Interviewer: The target is the MIF4G domain of Arabidopsis thaliana UPF2, a regulator of nonsense transcripts.

Target sequence: RLLQRLPGCVSRDLIDQLTVEYCYLNSKTNRKKLVKALFNVPRTSLELLAYYSRMVATLASCMKDIPSMLVQMLEDEFNSLVHKKDQMNIETKIRNIRFIGELCKFKIVPAGLVFSCLKACLDEFTHHNIDVACNLLETCGRFLYRSPETTLRMTNMLDILMRLKNVKNLDPRQSTLVENAYYLCKP

Starting minibinder: SDEKYDQEELVEMIFGSDEDNELFTDDVALDLAEDSSPKQLQALIDILSANPGLSPIQDLRLAKVLVYFVRKVLRQM

The two are predicted to dock like this:
């Protein structure tokens, strides 16, 4: 019942109010239900991912099973989809990677996982994986570039991305997409 | 994370007797939220999860502490 309000949390104040109210539902069963509801965010509602990530970050320090379960489910989803090429999966891949990226900005997903996902996309530089990588960079690339601990790795990954664009004869749409992601990270 | 209370003190204050619940005021819940580490709160949550027979009063005491803790986290974000 409280979880049915998640899709309506279209502001920081709304998700924060729901997060406070959630404290009264402190059982293992309720935490599993919360994680499932967050994971099943509609693919058409990507604006909710930042607010859902904020809720997770708020609860994470005292309810460690919430971020642990959610991150595991997102990582499993990424790995199950990264090699698939059929068009019906691209929206799920974008939701997946944007959620990972938002959670990285809230320090729930470690930067190492983000770089692992990015590396997987660069190693198999398919039409879908270019879009996935660019969406990841759009979500958290500048955050990682500006963070002193990850600046060098992000710079190296961006250089690899640009070399692949120049070598792999991308169509104009994807070539532009890569350039836009690159300059978004390094203004 | 500052720890004014050790874990045994927290357990006694939150999961102790129902008889003096009037002494567990909102000010006490606020003090516990301010002076407990996240790790201590996680341990209390684990105790509640492992002991489904705890009273509604004991459950509500932990919920109040968590509300104040979460509000503190939100102020810092």
């Amino acid at each position: 019942r409280l979880l049915q309000r998640l899709p309506g949390c279209v502001s920081r104040d709304l998700i924060d109010q729901l997060t406070v109210e959630y404290c009264y539902l402190n059982s293992k069963t309720n935490r599993k239900k919360l994680v499932k509801a967050l994971f099943n965010v509609p693919r058409t509602s990507l604006e909710l991912l930042a607010y859902y990530s904020r809720m997770v970050a708020t609860l994470a320090s005292c309810m460690k099973d919430i971020p642990s379960m959610l991150v595991q489910m997102l990582e499993d989803e990424f790995n199950s989809l990264v090699h698939k090429k059929d068009q019906m999966n691209i929206e799920t891949k974008i939701r997946n990677i944007r959620f990972i990226g938002e959670l990285c900005k809230f320090k729930i997903v470690p930067a190492g996982l983000v770089f692992s996902c990015l590396k997987a996309c660069l190693d198999e530089f398919t039409h879908h994986n270019i879009d996935v990588a660019c969406n990841l960079l759009e979500t958290c690339g500048r955050f990682l570039y500006r963070s002193p601990e990850t600046t060098l790795r992000m710079t190296n990954m961006l250089d690899i991305l640009m070399r692949l664009k120049n070598v792999k004869n991308l169509d104009p749409r994807q070539s532009t997409l890569v350039e836009n992601a690159y300059y978004l990270c390094k203004p | 994370s500052d720890e004014k209370y050790d874990q045994e003190e927290l357990v006694e204050m939150i999961f102790g007797s129902d008889e003096d619940n009037e002494l567990f005021t909102d000010d006490v819940a606020l003090d516990l939220a301010e002076d407990s580490s996240p790790k201590q709160l996680q341990a209390l949550i684990d105790i509640l999860s492992a002991n489904p027979g705890l009273s509604p009063i004991q459950d509500l005491r932990l919920a109040k502490v968590l509300v104040y803790f979460v509000r503190k986290v939100l102020r810092q974000m």

All structures and changes in binding described here are predictions, not measurements.

What do P38S, V67A and R71K do to the binder?

Designer: Predicted binding is much weaker. Originally P38 rests against target S61, V67 against target V20 and Y24, and R71 against V20. The variant cannot be placed reliably, and no single substitution can be blamed.

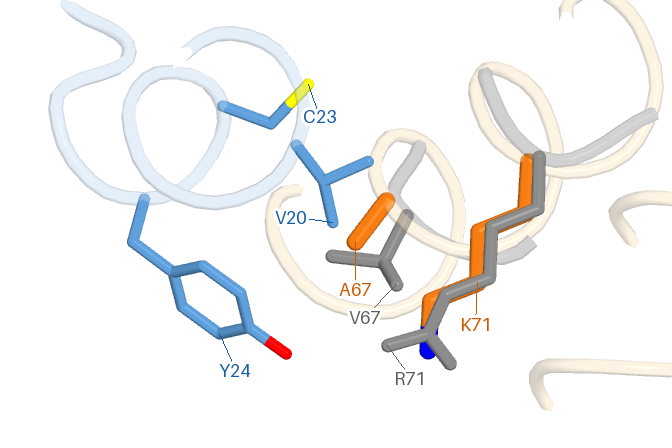
V67A and R71K near target V20, C23 and Y24, with old side chains gray, new ones orange and target residues blue. The close-ups each come from a single predicted structure, whose polar contacts are dashed; some don't hold up in repeat predictions, and the text doesn't count them.

Interviewer: What about D2G and D35N?

Designer: They are expected to reduce affinity. Neither position holds a steady target contact, before or after. Binder M77 loses target R54, but the contacts don't explain why.

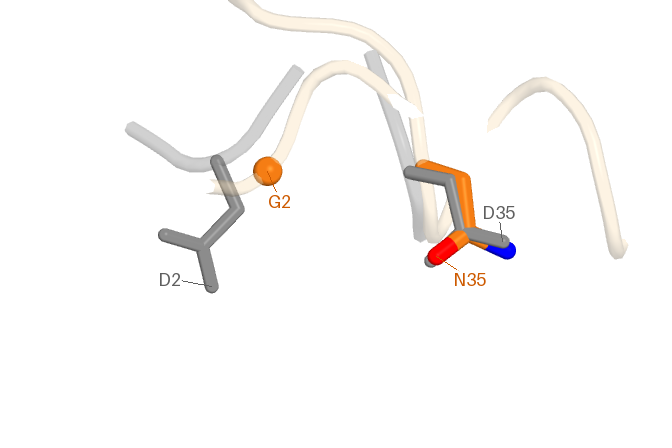
D2G and D35N, with no target residue close enough to draw.

Interviewer: And L48Y, S49Y and A63V?

Designer: These are predicted to impair binding severely. S49 originally hydrogen-bonds to target R31, A63 sits against target Y24, and L48 grazes target N26. No dependable pose remains, perhaps because the larger side chains crowd the interface.

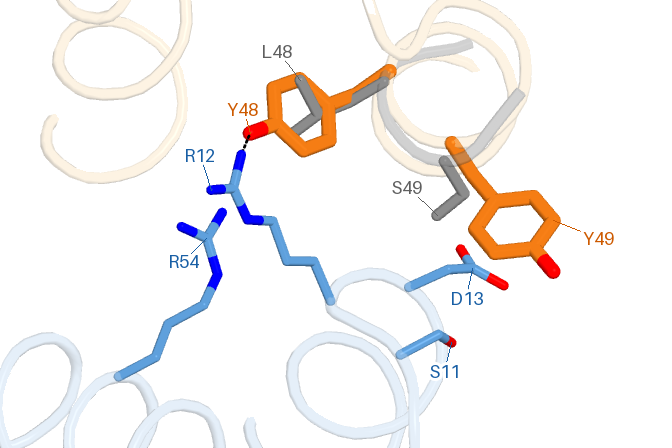
S49Y and L48Y with target S11, R12, D13 and R54, the old binder overlaid on the new pose.

Interviewer: How does I45Y with S49Q fare?

Designer: Predicted binding is essentially unchanged, so the start remains the current lead. Y45 trades packing against target C62 and M63 for hydrogen bonds to target N26 and R31. Q49 leaves R31 to bond with the target backbone at N26 and K28. The polar gains may merely offset lost packing.

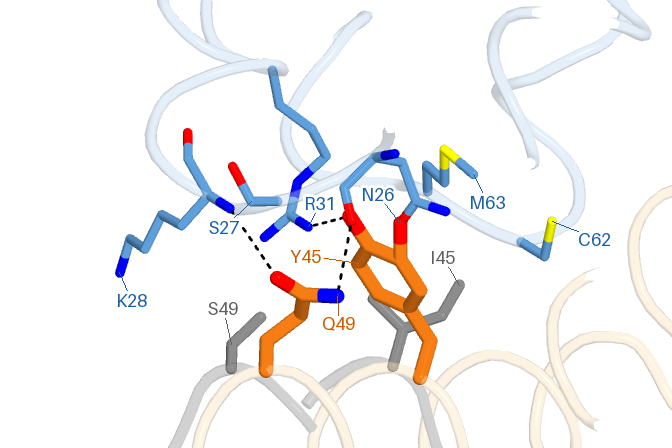
I45Y and S49Q among target N26, K28, R31, C62 and M63.

Interviewer: What happens with L66Y and V67L?

Designer: Expected affinity drops sharply. In the binder's fourth helix, L66 meets target C23, and V67 meets target V20 and Y24. The variant has no trustworthy placement, suggesting limited room for bulk here.

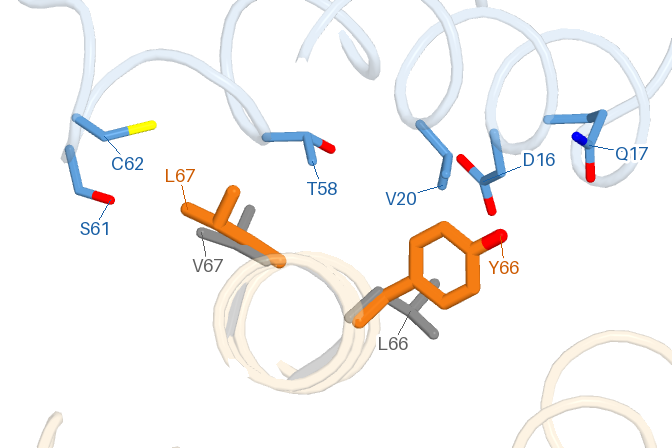
L66Y and V67L with target D16, V20, T58 and C62, the old binder overlaid on the new pose.

Interviewer: And D6T, I45V and V67A?

Designer: Predicted binding stays about level. V45 gives up close packing against target C62 and M63, while A67 keeps target Y24 but loses V20. Possibly in compensation, binder L66 gains target C62 and binder V70 gains target T19. Position 6 makes no steady contact.

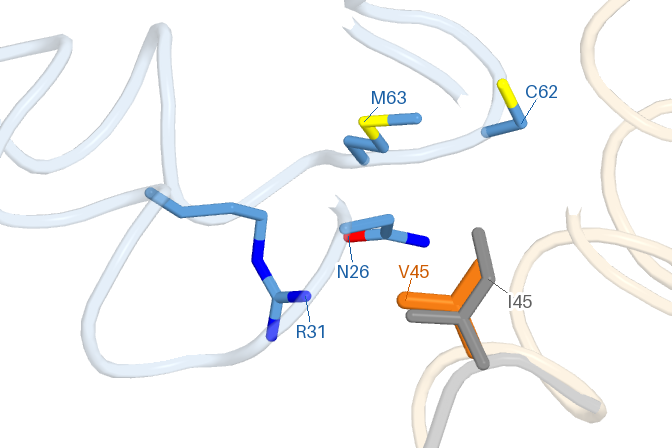
I45V beside target N26, R31, C62 and M63.

Interviewer: What about R71W with M77D?

Designer: The pair is expected to reduce affinity greatly. R71 originally lies against target V20, and M77 against target R54, T58 and F106. The variant's pose is uncertain. Aspartate may suit that partly hydrophobic patch poorly, or tryptophan may not fit.

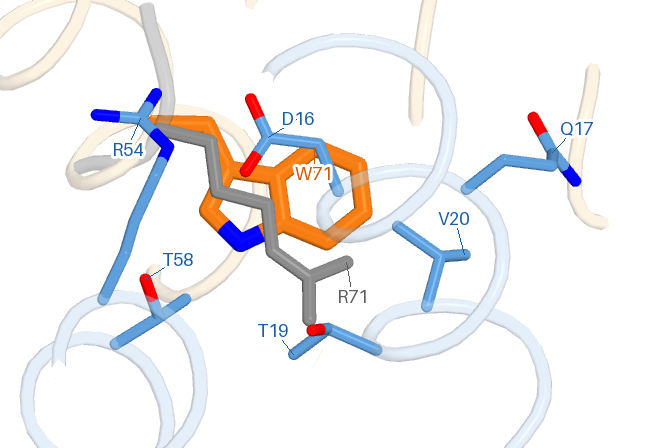
R71W with target D16, Q17, V20 and R54, the old binder overlaid on the new pose.

Interviewer: How do L41M, I45V and V67A do?

Designer: Predicted binding is stronger, and this becomes the current lead. V45 retains target M63, A67 retains target Y24, and binder L66 gains target C62. The same two reductions in size were neutral alongside D6T, which hints at a role for M41. Yet it only brushes C62, as leucine did, so its contacts offer no explanation.

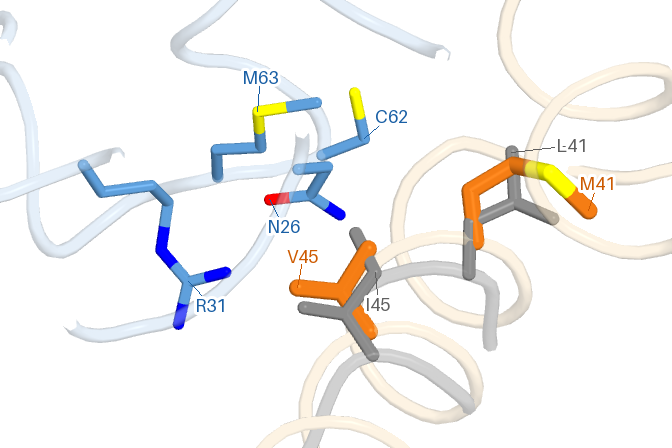
I45V and L41M near target N26, R31, C62 and M63.

Interviewer: On that lead, what do V70L and V73R do?

Designer: They are predicted to impair binding greatly. L70 keeps target C23 but exchanges V20 for T58. R73 keeps target T58, adds S61 and hydrogen-bonds to the backbone of A57. Despite the added bond, this helical surface seems to prefer a compact side chain at one or both positions.

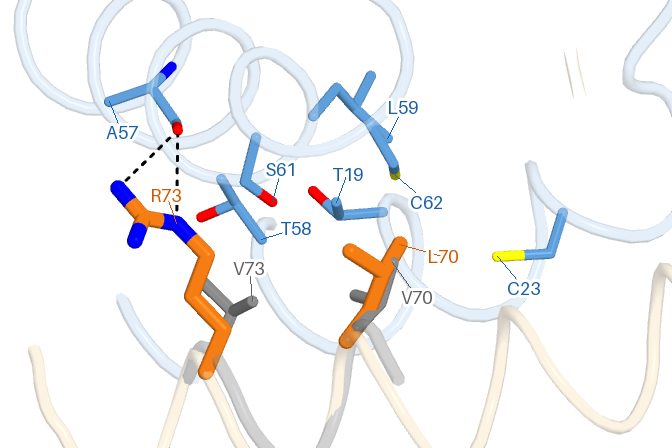
V70L and V73R against target C23, A57, T58 and S61.

Interviewer: And Q42E, V45I and R71K?

Designer: Predicted binding is weaker. E42 still lies against target C62 and K64 but loses the hydrogen bond to the K64 backbone, possibly because glutamate lacks glutamine's donor group. I45 regains C62, and K71 keeps target V20. The lost bond is only one candidate cause.

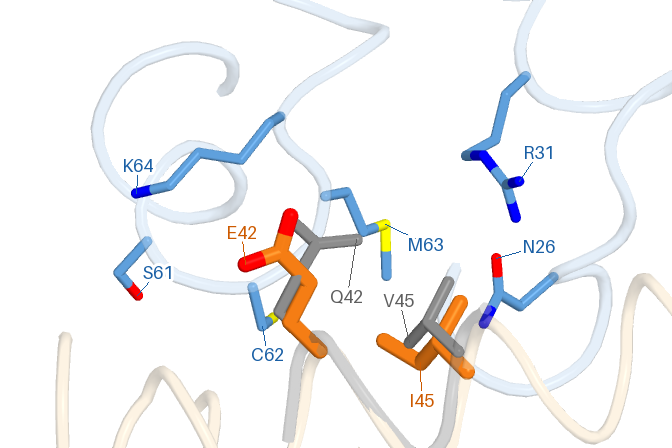
Q42E and V45I near target C62, M63 and K64.

Interviewer: What comes of E22D, P38N and R71L?

Designer: Expected affinity falls steeply. N38 still meets target S61, L71 still meets target V20, and position 22 has no steady contact. Binder L66 shifts from target C62 to M63 and binder M77 loses target T58, but these changes don't clearly explain so large a drop.

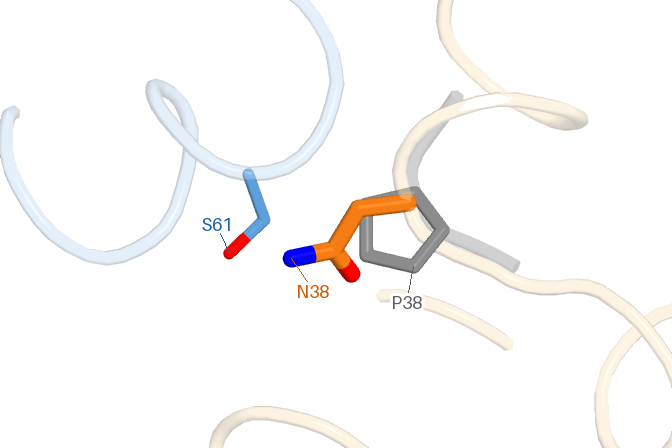
P38N beside target S61.

Interviewer: What about D6T, D35N and S49D?

Designer: This round is predicted to improve binding, and all three substitutions join the current lead. D49 turns serine's hydrogen bond with target R31 into a salt bridge, although it also lies near the negatively charged target D65. Charge pairing is a plausible cause, since positions 6 and 35 lack steady contacts, but S49D is never tested alone.

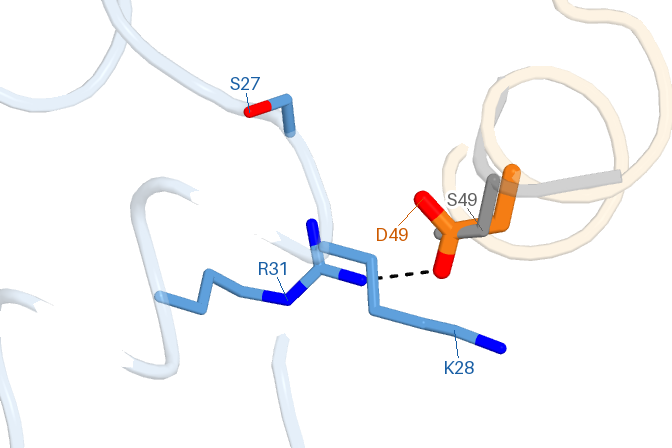
S49D near target S27, K28 and R31.

Interviewer: And N21D, L62F and R71K?

Designer: Predicted binding hardly moves, so the lead stays. Position 21 has no steady contact, and F62 skims target N26 as leucine did. K71 preserves the contact with target V20, probably because lysine, like arginine, has a long nonpolar stem.

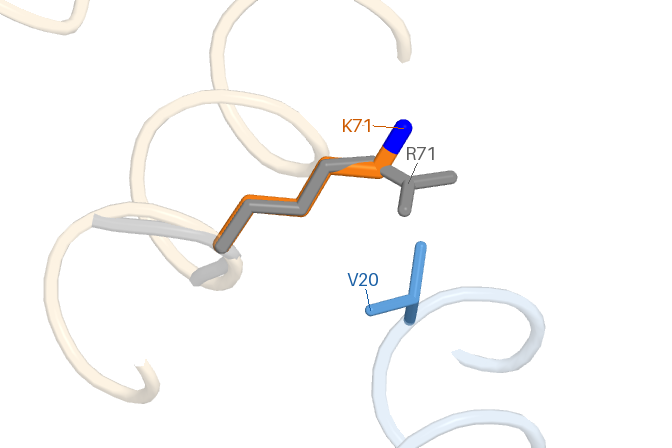
R71K beside target V20.

Interviewer: How do A63I, K64L and L66Y fare?

Designer: Predicted binding is far weaker. In the lead, A63 nestles against target Y24, binder K64 lightly touches it, and L66 covers target C23 and C62. No reliable pose emerges. Every round enlarging position 63 or 66 ends this way, suggesting tight space, though other substitutions are always present.

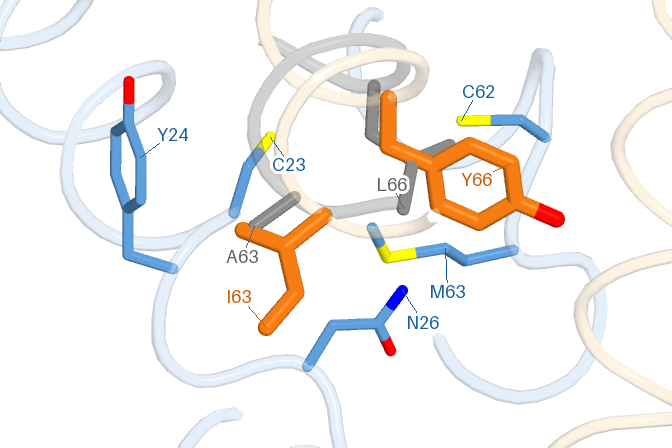
L66Y and A63I near target C23, Y24, N26 and C62.

Interviewer: What do Q42E, D46E and M77L do?

Designer: Expected affinity is about the same, and they are not kept. E42 again loses the backbone bond to target K64, L77 swaps target T58 and F106 for R54, and position 46 has no steady contact. Neither that bond nor methionine appears indispensable.

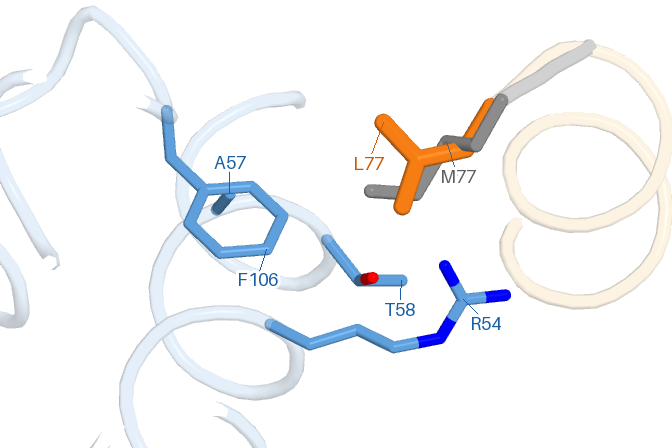
M77L near target R54, A57, T58 and F106.

Interviewer: And L48A with D59R?

Designer: They are expected to enhance affinity, and both enter the current lead. A48 gives up leucine's contact with target N26, while position 59 has no steady contact either way. Binder D49 no longer sits near target D65. Reduced repulsion might help, but that separation also occurs in neutral rounds, so the gain remains unexplained.

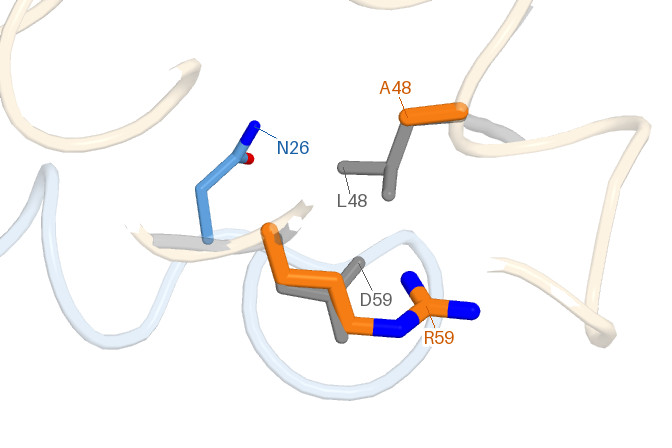
L48A and D59R with target N26.

Interviewer: What about V45H and L60W?

Designer: The pair is predicted to impair binding. V45 only grazes the target, whereas H45 bonds to the backbone of target C62 and leans on M63. W60 keeps target Y24. However, binder Q42, K64 and V70 lose packing against target K64, Y24 and T19, respectively, so the added bulk may unseat the helices.

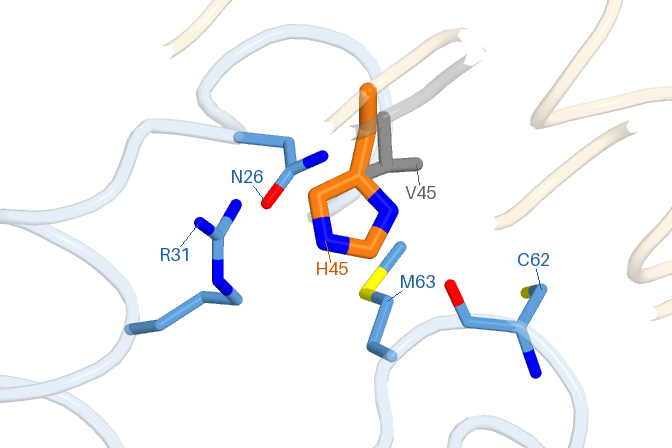
V45H among target N26, R31, C62 and M63.

Interviewer: Which design is best overall?

Designer: The one carrying D6T, D35N, L41M, I45V, L48A, S49D, D59R and V67A. Its predicted binding is far stronger than the start's, and its interface is modelled with confidence.

Final sequence: SDEKYTQEELVEMIFGSDEDNELFTDDVALDLAENSSPKQMQALVDIADANPGLSPIQRLRLAKVLAYFVRKVLRQM

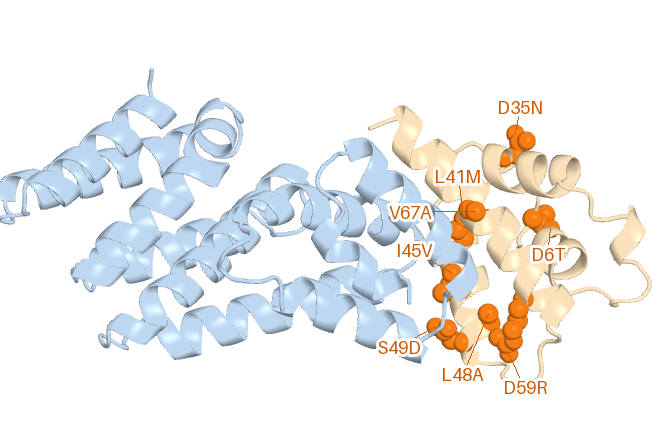
The final complex, with the target pale blue, the binder pale orange and side chains that differ from the start as orange spheres.

Interviewer: What does this target want from a binder?

Designer: The predictions favor a compact, mostly nonpolar face on the binder's fourth helix. L60, A63 and A67 meet target Y24, while L66, F69 and V70 cover the patch around target V20, C23 and C62. V73, L74 and the terminal M77 gather around target T58. Lysine is tolerated at binder position 71 in one combination, as is leucine at 77.

On the third helix, the favored design has proline at 38, methionine at 41, glutamine at 42, small side chains at 45 and 48, and aspartate at 49 to pair with target R31.

The predictions disfavor combinations that add bulk at binder positions 63, 66, 70 or 73, replace P38, or put a large hydrophobic residue at 71 or aspartate at 77, although none of these effects is isolated. Extra hydrogen bonds bring no predicted gain in the rounds where surrounding packing is lost.